Client: The target is an ADP-ribosyl cyclase/cyclic ADP-ribose hydrolase from Myrtoideae, and the binder is a 63-residue minibinder.
Target sequence: MATSSGYDHEVFLSFRGPDARSGIADVLYTNMIGKGIRVYKDDKNLGKGQEFVQELLEAINQSKISIPIFSKNYASSIWCLKEVAQMVECKKSKGQKIMPIFYDVDPKEVRYQTGGYEEAFRSHEKKTRYDKKTISEWKAALKEVSFVHGWDLHSKGEN
Starting binder: SLDFDELRLQVEDDENDSEEVRKEKKELRKEIKKVEKEEDGDKQFMLYIALIIKIVILYLKNN
Every structure and every verdict on binding here is a computer prediction; nothing has been measured in a lab.

Client: Describe the change in predicted affinity when the starting design takes three mutations together: Y48F, I55E and L60F.

Consultant: All three sit on the binder's third helix. Y48 touches the target's W151 and L153, I55 lies against W151, and L60 rests among E10, I37, K64 and I65. Predicted affinity falls, so the starting design stays the best so far. F48 keeps only L153, E55 merely grazes W151, and F60 holds L60's contacts and adds V11. A charged glutamate probably suits the tryptophan less than isoleucine does, but the trio can't be separated.

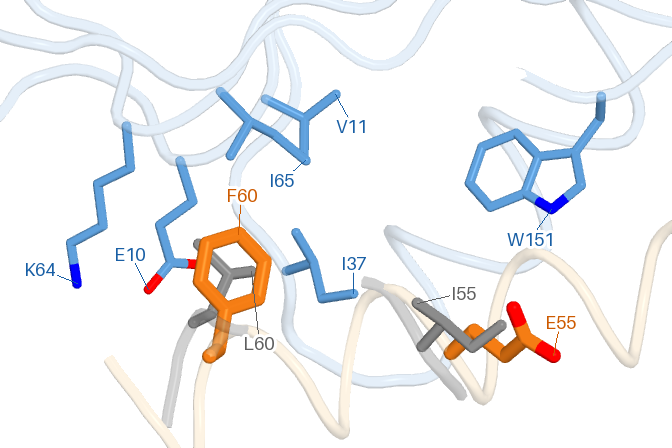
L60F and I55E near the target's E10, V11, I37, K64, I65 and W151, with old side chains in gray, new ones in orange and target residues in blue. Here and below, any dashes link polar atoms that lie close in one sampled model; the text counts only contacts that most of the models share.

Client: Do Y48I, I49R and L60E, made together on the starting design, strengthen how the binder holds onto the target?

Consultant: Y48 and L60 have the contacts just described, and I49, on the same helix, sits against the target's I24. No, predicted binding gets much weaker, and the starting design remains the best. The model can't settle on a trustworthy placement, so there are no new contacts to read. R49 and E60 both put charge where the binder had greasy side chains, which is a likely problem, though the blame can't be divided.

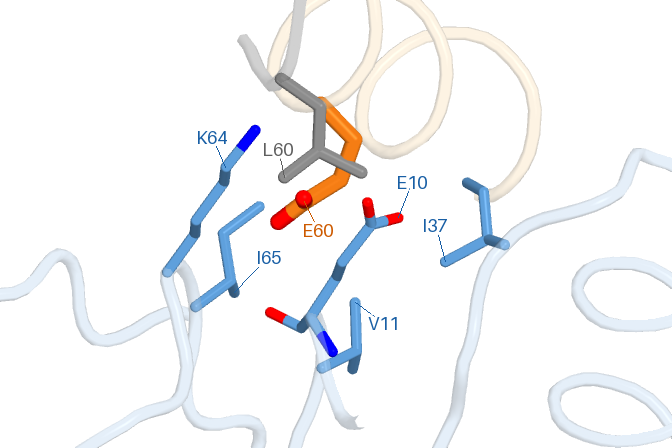
L60E beside the target's E10, V11, I37, K64 and I65.

Client: Hey, S1G on the starting design: good idea or bad idea for binding?

Consultant: S1 is in the loop that opens the binder, and its backbone hydrogen-bonds to the backbone of the target's H154. Neither, really: predicted binding holds steady, and the starting design stays in front. G1 makes the same bond, as one might expect when the contact doesn't depend on a side chain. Elsewhere, D3 gains a backbone bond to the target's D152, and I49 now reaches L28.

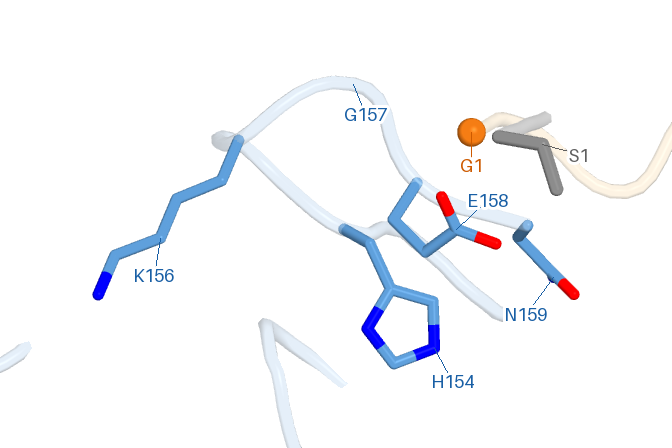
S1G near the target's H154, K156, G157, E158 and N159.

Client: What's the binding verdict on E6D, again on the starting design?

Consultant: E6 is on the binder's first helix and hydrogen-bonds to the target's H149. Favorable: stronger predicted binding, and since this mutation is made alone, the credit is its own. The design with D6 becomes the best so far. D6's side chain hydrogen-bonds to the backbone of the target's D152 and touches G150 and W151. The charge is unchanged, so the shorter side chain presumably fits this spot better.

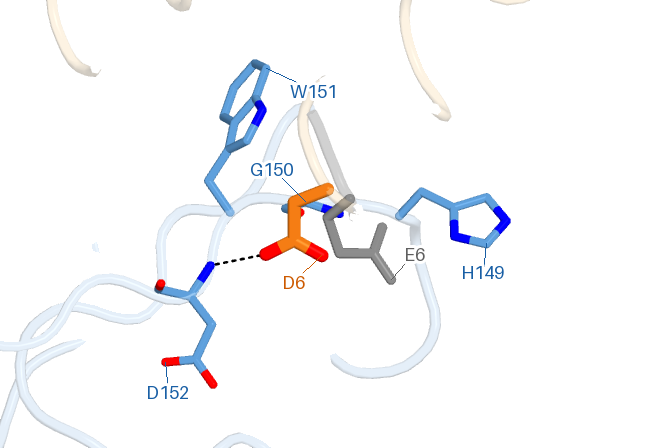
E6D beside the target's H149, G150, W151 and D152.

Client: Keeping D6, describe the change in predicted affinity from Q10D, F45W and I53A together.

Consultant: Q10, on the first helix, lies against the target's W151. On the third helix, F45 only grazes L153, while I53 touches L28, N31 and M32. Predicted affinity rises, and all three mutations carry forward in the new best design. D10 hydrogen-bonds to the target's H149 and W151. W45 covers I24, V27 and K156, and its side chain bonds to the backbone of H154. A53 keeps only N31. Tryptophan offers a broad aromatic face plus a hydrogen-bonding group that phenylalanine lacks, which may help, but the three aren't tested apart.

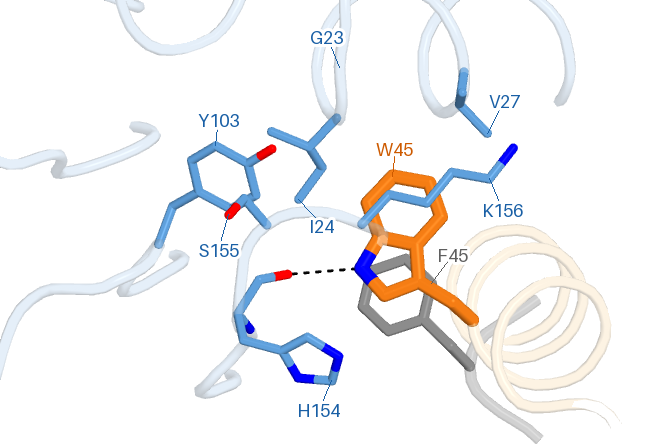
F45W near the target's G23, I24, V27, Y103, H154, S155 and K156.

Client: Do I52G and L60R strengthen the best design's hold on the target?

Consultant: Both are on the third helix. I52 touches the target's L28 and W151, and L60 still sits among E10, I37, K64 and I65. No, predicted binding drops sharply, and the best design is unchanged. The modelled complex is too uncertain to give contacts. Glycine has no side chain to cover L28 and W151, which may be part of it, but R60 came along too.

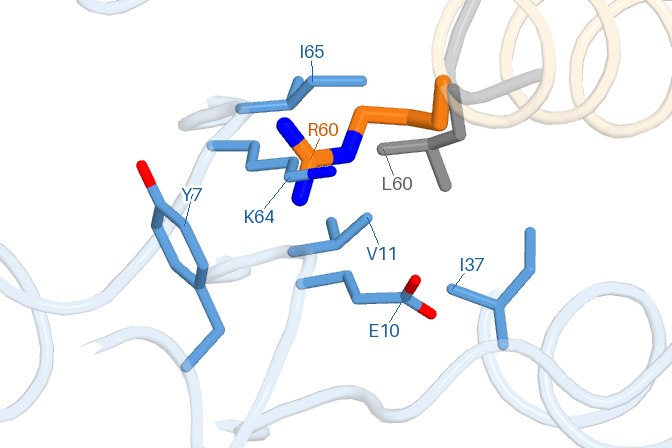
L60R laid onto the earlier design's pose, near the target's Y7, E10, V11, I37, K64 and I65.

Client: Hey, A53Y with L60T on the best design so far: good idea or bad idea?

Consultant: A53 rests on the target's N31, and L60 has its usual four neighbors. Bad idea: predicted binding falls a long way, and the best design stands. Again the model finds no placement it trusts. A bulky tyrosine may lack room where alanine sat, and threonine is smaller and more polar than leucine. Either could be responsible.

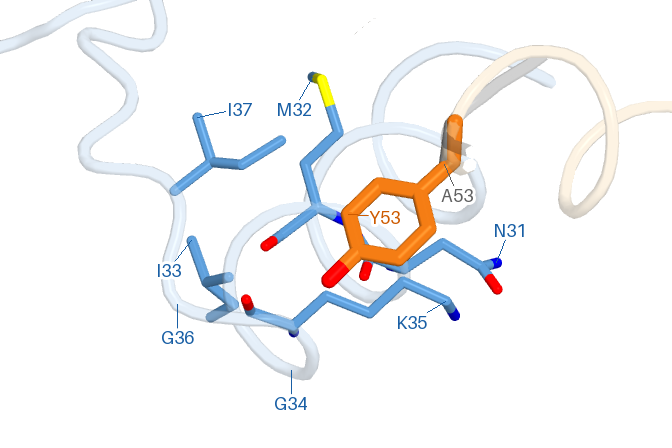
A53Y laid onto the earlier design's pose, near the target's N31, M32, I33, G34, K35, G36 and I37.

Client: What's the binding verdict on D6E, M46A and I57V together?

Consultant: In the best design D6 bonds to the target's H149 through its backbone. On the third helix, M46 touches V27, and I57 lies against K35 and I37. Indifferent: no real change is predicted, so the best design stays. E6's side chain bonds to the backbone of the target's D152 and touches W151, A46 finds no lasting contact, and V57 keeps both of its neighbors. L2 lets go of L153, while A53 picks up M32 and K35. The gains and losses may simply offset.

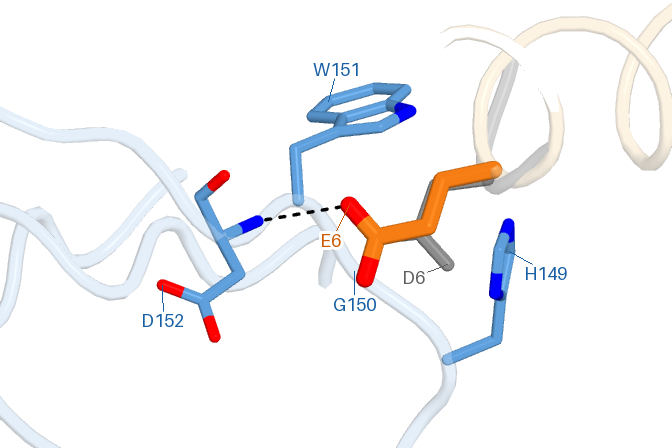
D6E beside the target's H149, G150, W151 and D152.

Client: Describe the change in predicted affinity from S1D, L7Q and A53R on the best design.

Consultant: S1 now only grazes the target's H154, L7 on the first helix lies against W151, and A53 touches N31. Predicted affinity falls heavily, and the best design is kept. R53 does gain contacts, with a hydrogen bond to N31 and touches on M32 and K35, but the whole binder shifts. D1 and Q7 hold nothing steadily, and D10 loses its bond to H149. Setting a positive arginine beside the target's positive K35 may be one cost among the three changes.

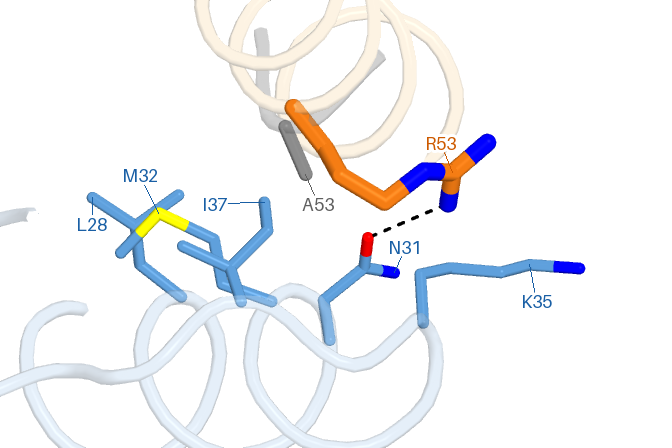
A53R near the target's L28, N31, M32, K35 and I37.

Client: Does V56L, on its own, strengthen how the best design holds on?

Consultant: V56, on the third helix, touches the target's M32. No, predicted binding gets weaker, and the best design keeps V56. L56 actually reaches more of the target: M32, I65, I67 and M99. Meanwhile L7 and I55 lose W151, and D10 loses its contact with H149. The larger side chain may win its local contacts at the expense of others.

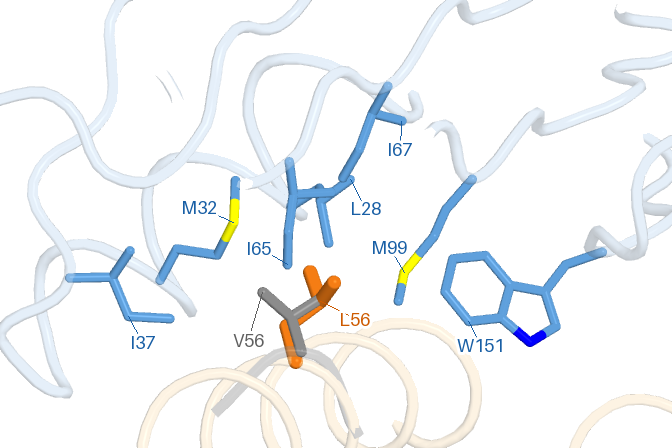
V56L near the target's L28, M32, I37, I65, I67, M99 and W151.

Client: Hey, S1N, D10F and I49Y on the best design: good idea or bad idea for binding?

Consultant: S1 has its slight contact with the target's H154, D10 hydrogen-bonds to H149 and W151, and I49 sits among I24, V27, L28 and L153. Bad idea; predicted binding drops, and the best design holds its place. N1 grazes S155, K156 and E158. F10 touches H149, G150 and W151 but makes no hydrogen bonds, and Y49 trades L28 for Y103. W45 also loses I24 and V27. Phenylalanine's side chain can't replace aspartate's hydrogen bonds, a plausible part of the loss, but not one this trio isolates.

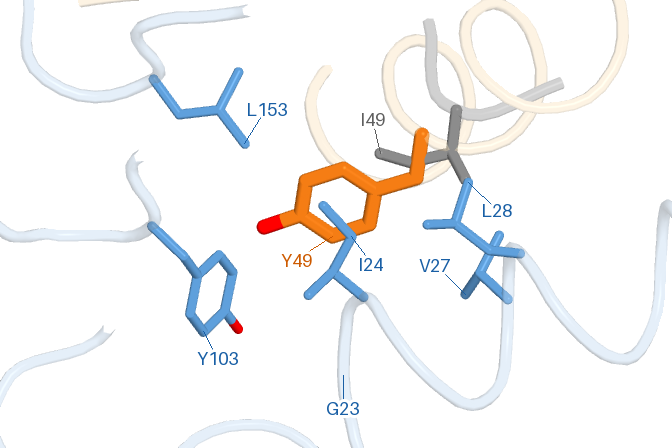
I49Y near the target's G23, I24, V27, L28, Y103 and L153.

Client: What's the binding verdict on V56I alone?

Consultant: V56 has the same contact as before, the target's M32. Indifferent: no real change in predicted binding, and the best design stays as it is. I56 keeps M32 and adds I67 and W151, while L2, L7 and L9 lose their contacts with L153, W151 and H149. Isoleucine is only slightly larger than valine and just as greasy, which fits a neutral result.

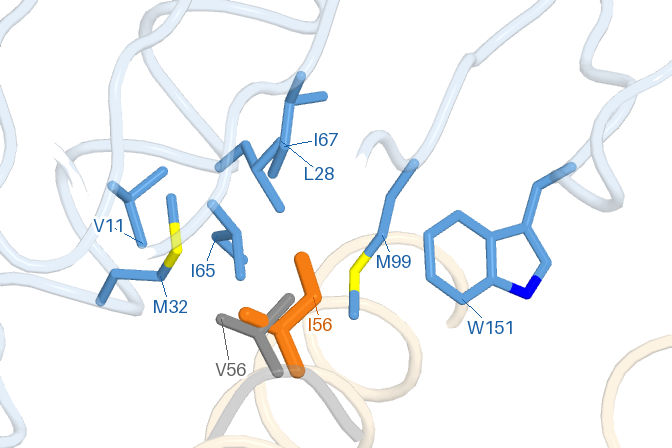
V56I near the target's V11, L28, M32, I65, I67, M99 and W151.

Client: Describe the change in predicted affinity from W45E, M46I and Y48P together.

Consultant: W45 covers the target's I24, V27 and K156 and bonds to the backbone of H154. M46 touches V27, and Y48 touches L153. Predicted affinity falls steeply, and the best design is unchanged. E45 hydrogen-bonds to the target's Y103 instead, I46 only grazes V27, and P48 has no steady contact. Proline tends to disrupt a helix, so it is one suspect, along with the loss of the tryptophan.

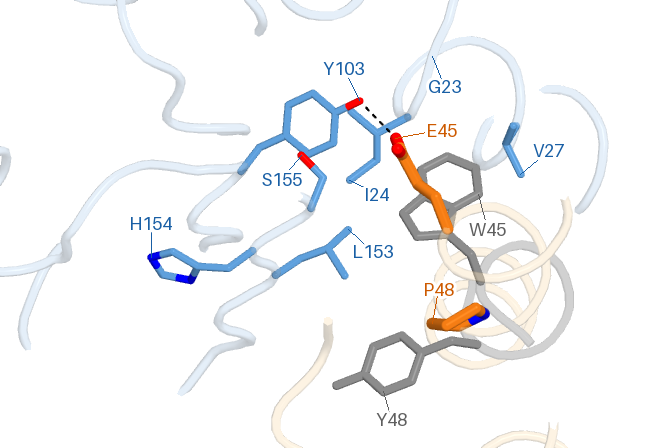
W45E and Y48P near the target's G23, I24, V27, Y103, L153, H154 and S155.

Client: Do D10E and I52L strengthen the best design's grip on the target?

Consultant: D10 hydrogen-bonds to the target's H149 and W151, and I52 touches L28 and W151. No, binding is predicted to weaken, and both original residues stay in the best design. E10 still lies against W151 but loses both hydrogen bonds, and L52 loses L28. So a change that keeps the charge and one that keeps the greasiness both give up contacts here, and either may matter.

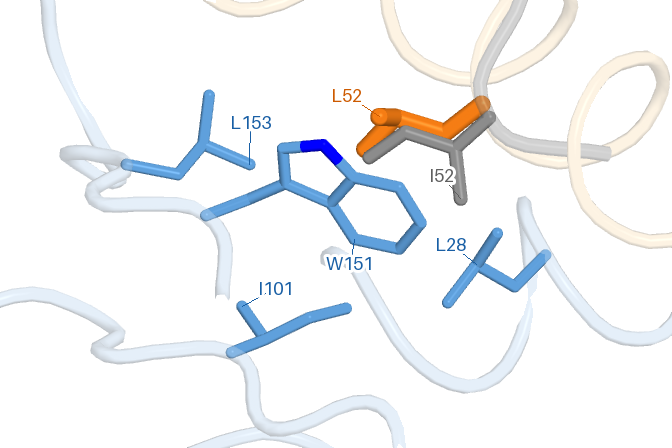
I52L near the target's L28, I101, W151 and L153.

Client: Hey, I55L by itself: good idea or bad idea?

Consultant: I55 lies against the target's W151. Neither, really; predicted binding holds steady, and the best design keeps I55. L55 touches W151 as well, and the only loss is D10's contact with H149. The two side chains are equally greasy and the same size, so the swap probably costs little.

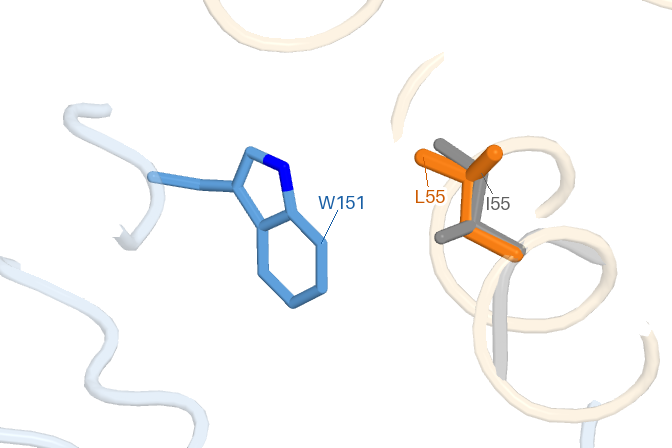
I55L beside the target's W151.

Client: What's the binding verdict on L2Y, I52M and Y59L together?

Consultant: L2, in the opening loop, touches the target's L153. I52 touches L28 and W151, and Y59, near the end of the third helix, covers I65, K97 and M99. Unfavorable: weaker predicted binding, so the best design stands. Y2 keeps L153, but M52 loses L28 and L59 loses M99, while D10 lets go of H149 and W151. Leucine lacks tyrosine's ring, which may explain the lost M99 contact, though the overall drop can't be pinned on one mutation.

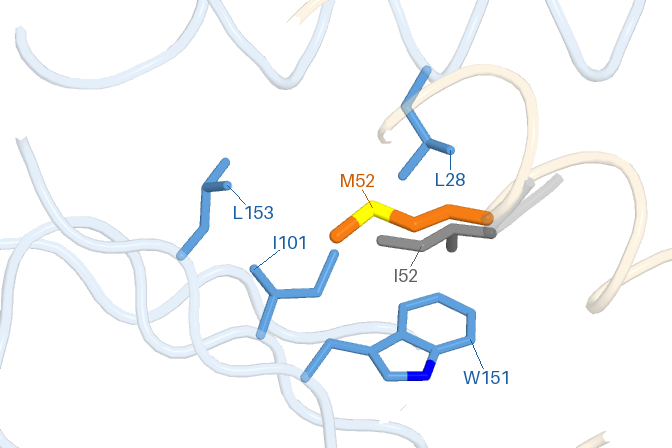
I52M near the target's L28, I101, W151 and L153.

Client: Describe the change in predicted affinity from D6R with I57H.

Consultant: D6 bonds to the target's H149 through its backbone, and I57 lies against K35 and I37. Predicted affinity rises, and R6 and H57 both join the new best design. R6's side chain bonds to the backbone of the target's G150 and touches W151, while H57 keeps both of I57's neighbors. L2, L7 and L9 lose contacts, and A53 gains M32. Arginine's longer reach may help at position 6, but the pair isn't separated.

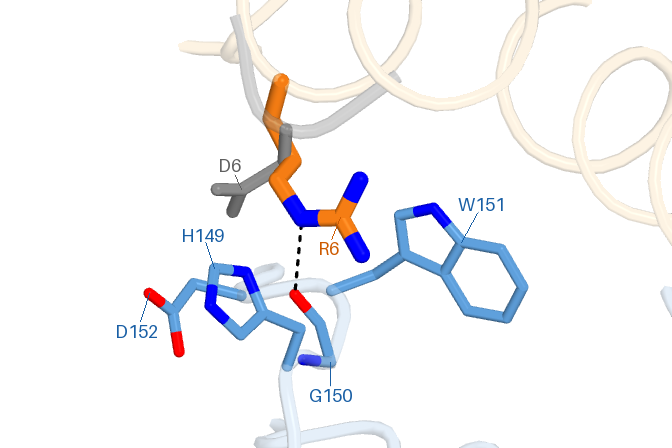
D6R beside the target's H149, G150, W151 and D152.

Client: Do I49V and Y59Q strengthen how this new best design holds the target?

Consultant: I49 touches the target's I24, V27 and L28, and Y59 covers I65, K97 and M99. No, predicted binding stays roughly where it was, and the best design is kept. V49 holds all three of its neighbors. Q59 hydrogen-bonds to K97 and still touches M99, but loses I65. Trading greasy contact for a polar one may come out about even.

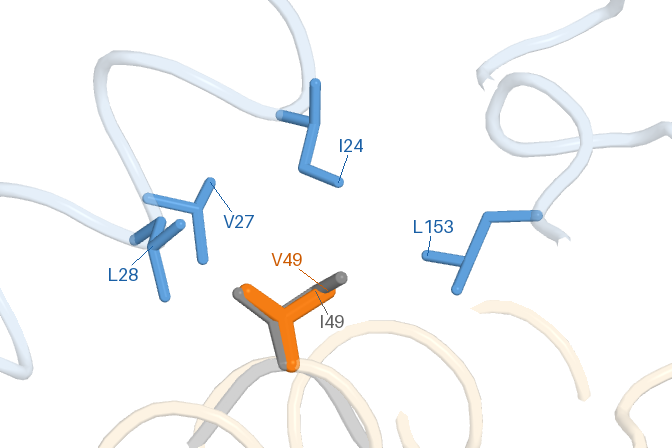
I49V near the target's I24, V27, L28 and L153.

Client: Hey, H57K with Y59D on the best design: good idea or bad idea for binding?

Consultant: H57 lies against the target's K35 and I37, and Y59 has the contacts just described. Neither, really: no real change is predicted, and the best design stays as it was. K57's side chain bonds to the backbone of K35 and touches I37. D59 keeps all three neighbors and forms a salt bridge with K97. Opposite charges do meet there, yet the contacts don't show why that brings no overall gain.

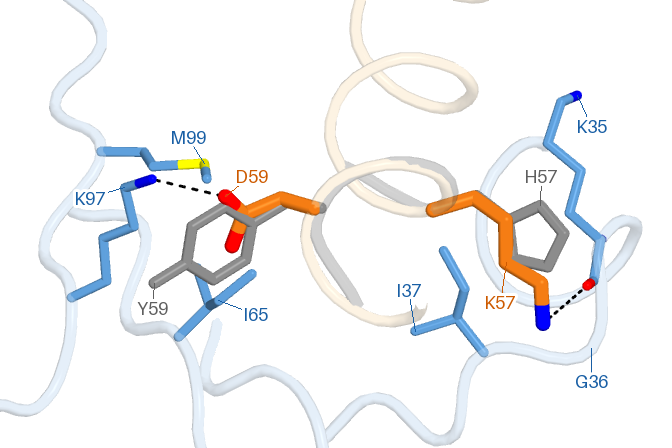
Y59D and H57K near the target's K35, G36, I37, I65, K97 and M99.

Client: Which design finishes best?

Consultant: The one with E6R, Q10D, F45W, I53A and I57H relative to the start. Its predicted binding is far better than the starting design's, and its modelled interface is confident.
Final binder: SLDFDRLRLDVEDDENDSEEVRKEKKELRKEIKKVEKEEDGDKQWMLYIALIAKIVHLYLKNN

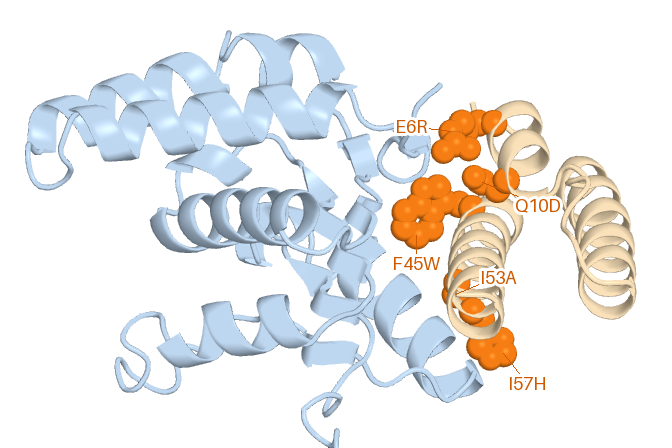
The whole final complex, with the target in pale blue, the binder in pale orange and the side chains that differ from the start as orange spheres.

Client: So what does this target want from a binder?

Consultant: The predictions favor a greasy third helix with a few polar contacts around it. At 45, tryptophan covers the target's I24 and K156 and bonds to the backbone of H154. I49 and I52 fill in around I24, V27, L28 and W151; valine also serves at 49, but glycine, leucine and methionine at 52 all appear in weaker designs. At 60, leucine sits among E10, I37, K64 and I65, and every set replacing it with phenylalanine, threonine or a charged residue does worse.

Size matters too. Position 53 seems to want something small, since tyrosine and arginine both come with large losses. Position 56 accepts valine or isoleucine, but leucine alone weakens binding.

On the first helix, aspartate at 10 is favored for its hydrogen bonding to W151, and glutamate and phenylalanine there come with losses. Position 6 can reach the target's backbone near G150 and D152 with either charge: aspartate beats glutamate when tested alone, and arginine arrives with a further gain alongside H57. Positions 57 and 59 are more forgiving, though leucine at 59 appears in a weaker set.

What to avoid is charge at 49 or 60, bulk at 53 and proline at 48. Most of those warnings come from mutations made together, so they are leads to test one at a time.